# Reading the interface of a minibinder against a MoaD/ThiS family protein

The target is a bacterial protein of the MoaD/ThiS family, whose members typically serve as small sulfur carriers. Its site combines a nonpolar patch, assembled from helix, strand and loop residues, with charged side chains nearby.

Target sequence: MITVRIPTPLRPMTGGKSEVEGTGASIGELIEQLNTAHPGLKDRICDEQGEIRRFINIYLNEEDIRFLTGKDTPVKDGDEVSIVPAIAGGSHD

Starting minibinder, 85 residues: SEDEREFRELEAIFRKLFSPEQLAELFGVADDEAAMRALFRKHLRKWVDENPGSPVGGLSDREFDEFSDFMFQQFKEFVRLRRQQ

The target's nonpolar patch includes Pro9, Leu10, Phe55, Ile56, Pro85 and Ile87, while its Glu48, Arg53 and Arg54 supply charges. The starting binder meets this surface with helices 1, 3 and 4 and the loop preceding helix 4.

Nothing here is measured at the bench: structures and effects on binding are all computed. Each mutant is made from, and compared with, the best design so far, called the parent.

## K16R

Binder Lys16, in helix 1, only grazes target Ile87. K16R is predicted to have a neutral influence on binding. The arginine forms a hydrogen bond to the Ile87 backbone, but such a bond may do little more than replace one made with water. The starting design remains the parent.

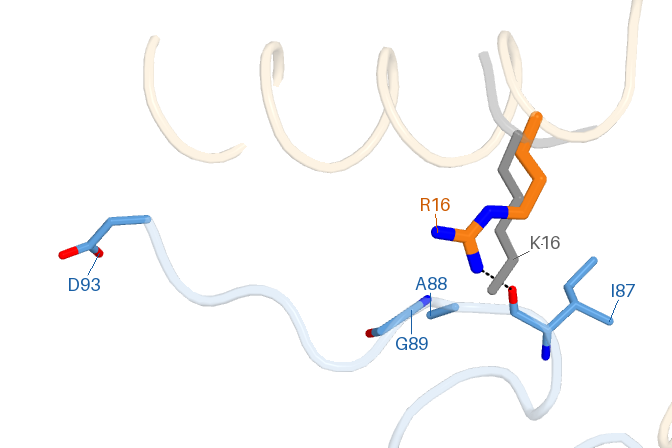
K16R, with the old side chain in gray, the new one in orange, and target Ile87, Ala88, Gly89 and Asp93 in blue. Only one of the repeated predictions is pictured each time, with dashes for its possible hydrogen bonds; the description keeps to bonds found in a majority of the models.

## L59M+Q73E

Leu59 in the binder's loop rests against target Arg54, and Gln73 in helix 4 against target Pro9. With both replacements present, the binder's hold is predicted to tighten. Met59 reaches target Phe55 as well as Arg54, while Glu73 stays on Pro9. Flexible methionine may fit the aromatic ring well, and glutamate may suit an arginine-rich site, but neither is tested alone. This mutant becomes the parent.

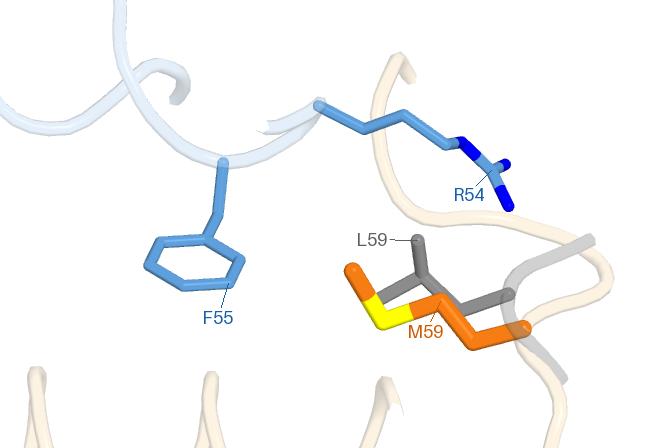
L59M beside target Arg54 and Phe55.

## F67M+E73W

In binder helix 4, Phe67 contacts target Phe55 and Glu73 contacts target Pro9. Variant F67M+E73W gives a predicted loss of affinity. Met67 touches target Phe55 and Ile87, and Trp73 stays on Pro9. Among other shifts, binder Glu6 loses its hydrogen bond to target Thr8. Giving up an aromatic pairing, a negative charge or both could be the cost. The parent is kept.

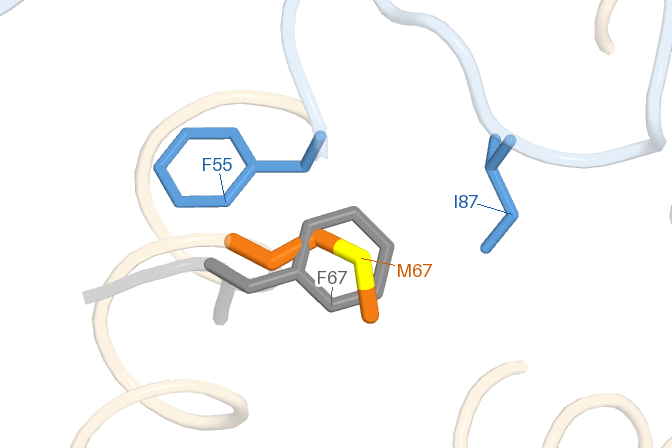
F67M with target Phe55 and Ile87.

## G57Y

Gly57, in the binder's loop, hydrogen-bonds to target Arg54 through its backbone. G57Y has a neutral influence on modelled binding. Tyrosine preserves that bond, which needs no particular side chain. Contacts appear elsewhere, including binder Pro55 with target Ala86, without clear benefit, and the parent keeps its glycine.

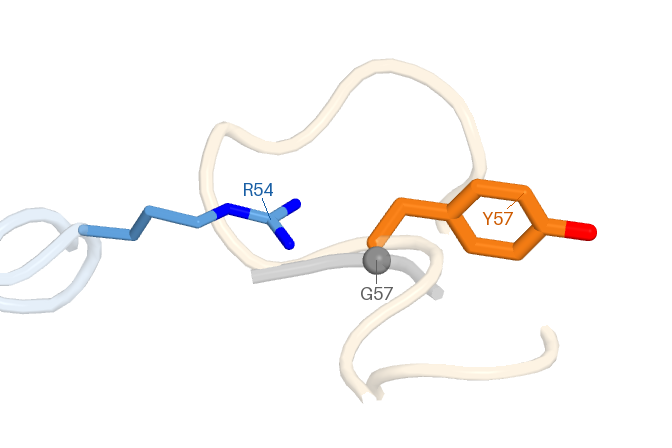
G57Y next to target Arg54.

## K16N

In the parent, helix 1's Lys16 brushes target Ile87 and Ser91. With K16N in place, the binder's grip is expected to stay about the same. Asn16 makes only glancing contact with target Ile87 and Gly90. Since lysine, arginine and asparagine fare alike, this position probably contributes little. Lys16 stays.

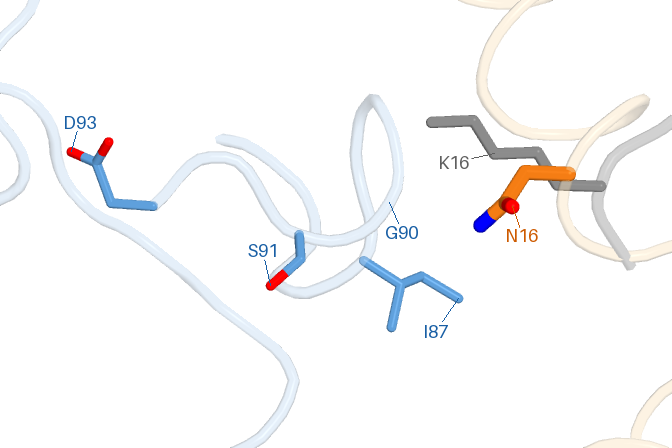
K16N near target Ile87, Gly90, Ser91 and Asp93.

## E63W

Glu63, in binder helix 4, forms a salt bridge with target Arg54. Variant E63W shows a large loss of predicted affinity. The binder can no longer be placed reliably on the target, so the tryptophan's contacts are unknown. The replacement removes a complementary charge and adds a large ring that may crowd the interface. It is not carried forward.

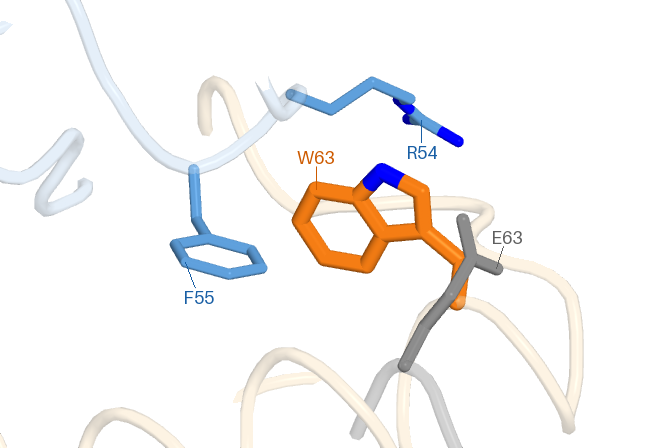
E63W with target Arg54 and Phe55.

## W47L

Trp47, in binder helix 3, lies against target Ile87. W47L is predicted to disfavor binding. The smaller leucine hardly reaches Ile87, which suggests that tryptophan's broad ring helps cover this nonpolar side chain. New polar links, from binder Glu2 to target Ser18 and binder Glu9 to target Arg5, apparently fail to compensate. The parent retains Trp47.

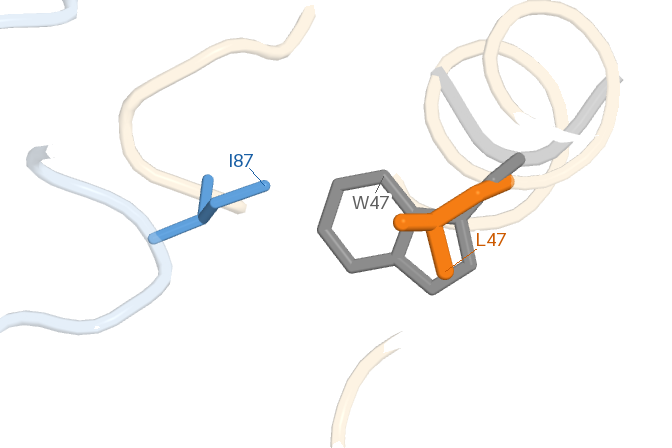
W47L alongside target Ile87.

## M59W

The binder's loop residue Met59 touches target Arg54 and Phe55. Once M59W is present, the hold is predicted to loosen greatly. No trustworthy arrangement of the complex emerges, so any explanation is tentative: a space that accepts leucine or methionine may be too tight for a rigid double ring. Met59 is kept.

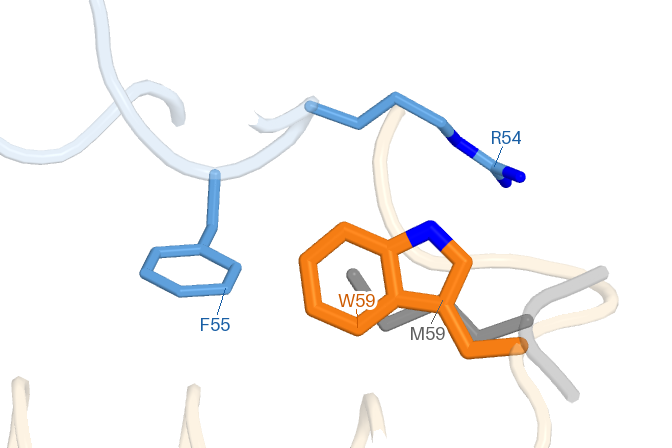
M59W with target Arg54 and Phe55.

## P55V+G57A

Binder loop residues Pro55 and Gly57 both hydrogen-bond to target Arg54 through their backbones. Variant P55V+G57A comes out near parity in predicted affinity. Ala57 keeps its bond, whereas Val55 loses its own and merely skims target Arg54, Arg66 and Ala86. The bond from position 55 therefore seems dispensable here. The parent is unchanged.

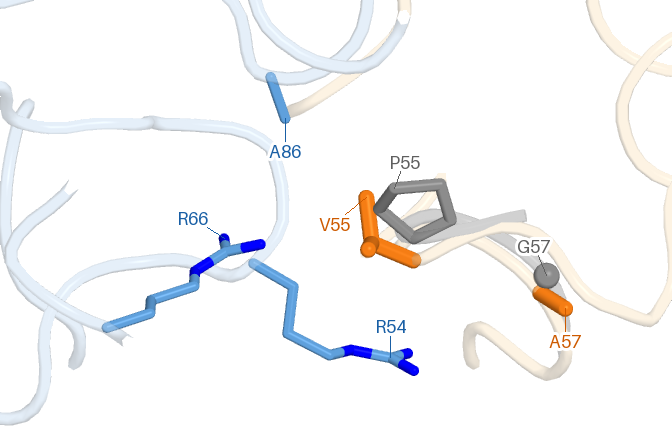
P55V+G57A near target Arg54, Arg66 and Ala86.

## F67L+F70W

In binder helix 4, Phe67 meets target Phe55, while Phe70 nestles among target Pro9, Phe55, Ile56 and Pro85. Together, these replacements disfavor modelled binding. Leu67 still touches Phe55. Trp70 keeps the old partners, adds target Pro7 and Leu10, and hydrogen-bonds to the backbone of target Arg44.

These richer contacts do not explain the decline. Strain around the larger ring or loss of the aromatic group at 67 might. Neither replacement is adopted.

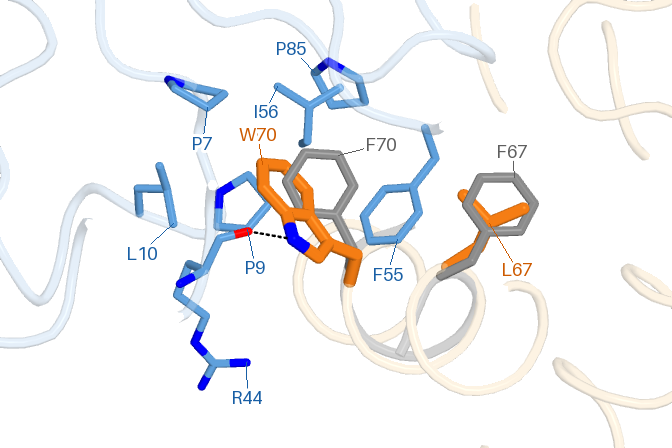
F67L+F70W among target Pro7, Pro9, Leu10, Arg44, Phe55, Ile56 and Pro85.

## V56D+F67V

Val56 in the binder's loop and Phe67 in helix 4 both lean on target Phe55. With V56D+F67V present, the hold is expected to loosen. Val67 touches target Phe55 and Ile87, but Asp56 finds no lasting partner. Binder Pro55 also loses its bond to target Arg54, and binder Met59 leaves Arg54 and Phe55. A charge beside a nonpolar ring may unsettle the loop, though the smaller residue at 67 could share the blame. The parent stands.

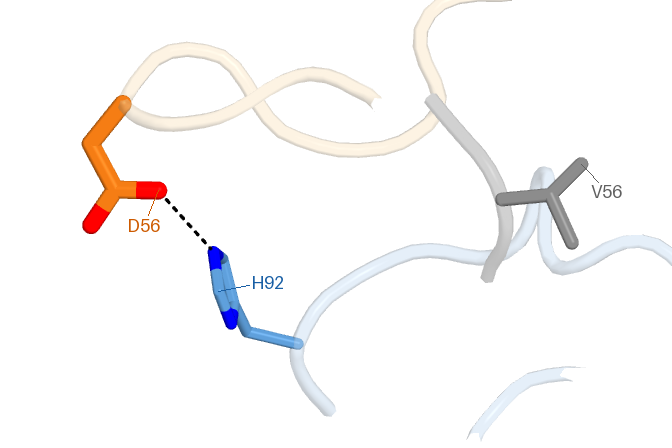
V56D, with the old binder laid onto the new pose and target His92 drawn.

## R62N+M71Y

In binder helix 4, Arg62 makes a salt bridge with target Glu48, and Met71 lightly contacts target Pro85. Variant R62N+M71Y leads to lower computed affinity. Asn62 has no stable contact. Tyr71 lies against target Phe55, Pro85 and Ile87 and hydrogen-bonds to the backbones of Ala86 and Ile87, while binder Phe70 loses Pro85. The tyrosine may displace its neighbor, or the missing charge may matter, and this pair cannot separate the two. Both replacements are dropped.

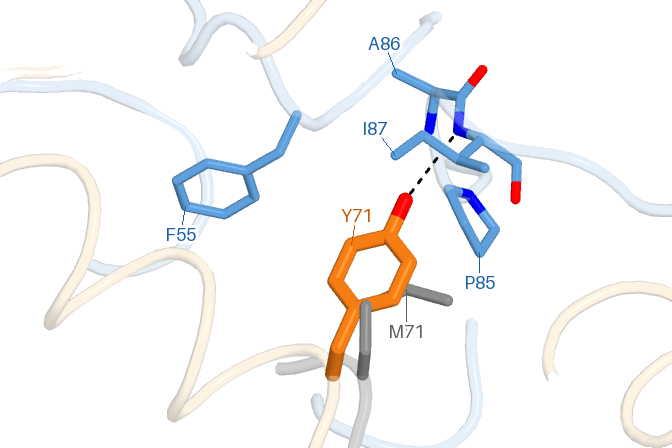
M71Y with target Phe55, Pro85, Ala86 and Ile87.

## Q74L

Gln74, in binder helix 4, sits against target Pro9. Q74L is predicted to favor binding strongly. Leucine contacts both Pro9 and Pro85 of the target, and binder Phe70 now reaches target Leu10.

Proline rings offer a hydrocarbon surface that cannot satisfy a glutamine amide. Leucine probably covers that surface without the cost of stripping water from a polar group. As the only replacement, it earns the credit, and this mutant becomes the parent.

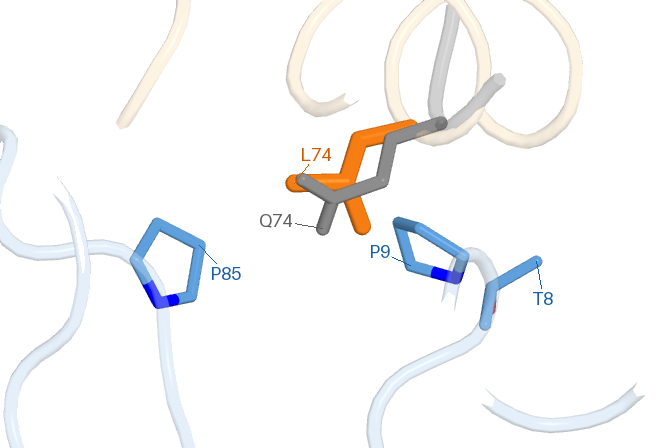
Q74L beside target Thr8, Pro9 and Pro85.

## E77Q

Glu77, a turn further along binder helix 4, just reaches target Thr8. With E77Q present, the predicted hold stays much as it is. Gln77 touches Thr8 equally lightly, suggesting that the charge matters little at this edge. The parent keeps Glu77.

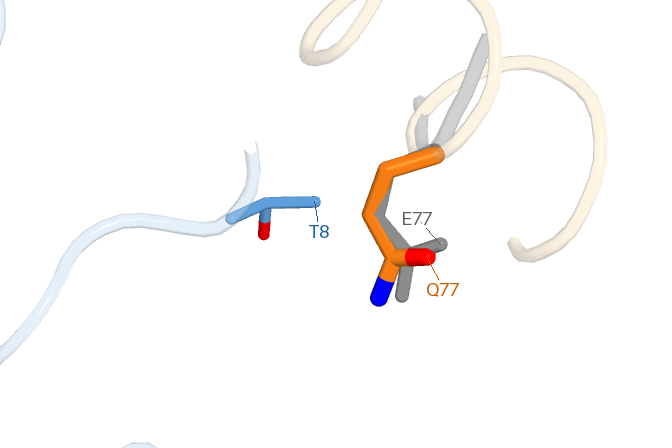
E77Q near target Thr8.

## D61P

Asp61, early in binder helix 4, has no persistent contact with the target. Variant D61P roughly matches the parent in predicted affinity. Pro61 makes no lasting contact either. Proline often disrupts helices but is better tolerated in their first turn, which may apply here. Asp61 is retained.

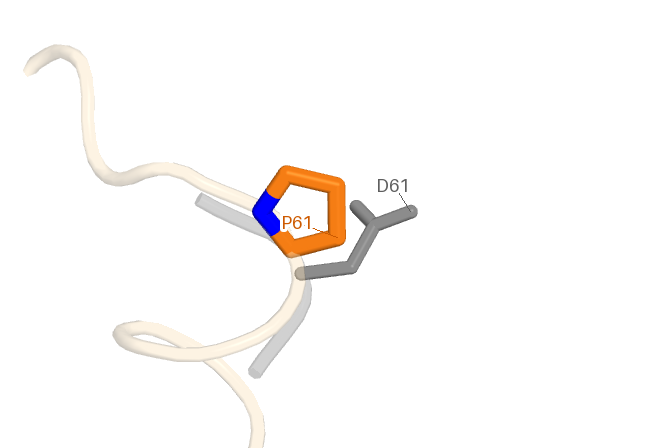
D61P, with no target residue close enough to be drawn.

## M59L+R62K

Binder Met59, in the loop, contacts target Arg54 and Phe55, while Arg62 in helix 4 pairs with target Glu48. The two replacements together have a neutral influence on predicted binding. Leu59 touches only Arg54, Lys62 has no steady partner, and binder Glu63 loses its salt bridge to Arg54.

Neither salt bridge thus seems essential in this parent, so bulk may explain E63W better than the lost pairing does. The result also cautions against crediting methionine alone for the gain from L59M+Q73E. The parent stays.

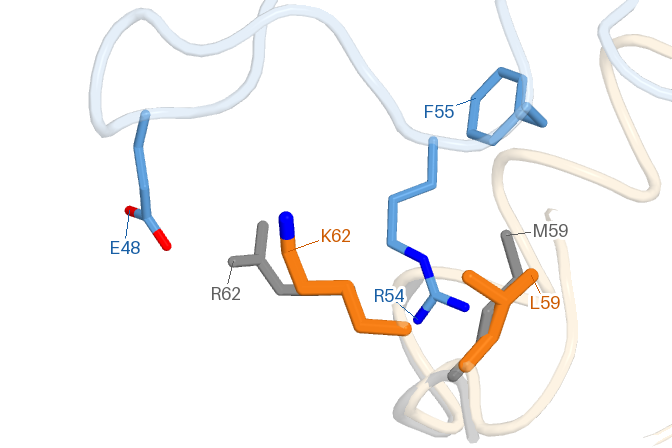
M59L+R62K with target Glu48, Arg54 and Phe55.

## L59M+Q73E+Q74L and what the target wants

The best design overall carries L59M+Q73E+Q74L. It is predicted to bind far better than the starting design, and its interface is modelled with confidence.

Final sequence: SEDEREFRELEAIFRKLFSPEQLAELFGVADDEAAMRALFRKHLRKWVDENPGSPVGGMSDREFDEFSDFMFELFKEFVRLRRQQ

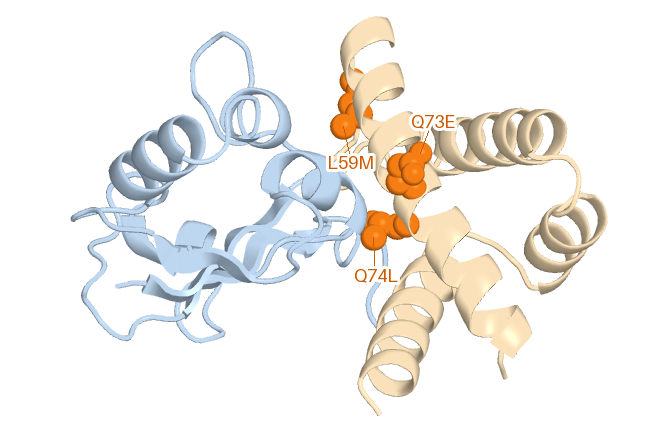
The whole final complex, with the target pale blue, the binder pale orange, and the side chains changed by L59M+Q73E+Q74L as orange spheres.

The predictions favor well-fitted nonpolar cover for the target's hydrophobic patch. The clearest case is leucine at binder position 74, spanning target Pro9 and Pro85. Beside it, binder Phe70 fills the middle of the patch, and Val56 and Phe67 cover target Phe55, although the evidence for keeping these three comes only from paired replacements. Target Ile87 is covered by binder Ile13, Leu17 and Trp47, with the large ring preferred over leucine at 47.

Around this core, the favored design has methionine at binder position 59, where leucine also appears acceptable, and a loop backbone that hydrogen-bonds to target Arg54. Binder Arg62, Glu63 and Glu66 complement target Glu48, Arg54 and Arg53, respectively, though not every bridge seems necessary. Binder positions 16, 55, 57, 61 and 77 tolerate the replacements tried.

The predictions argue against tryptophan at binder position 59 or 63 and, less directly, against a charge at 56, a nonaromatic residue at 67 or larger rings at 70, 71 and 73. They favor side chains that match the size and polarity of the surface they cover over those that simply add contacts.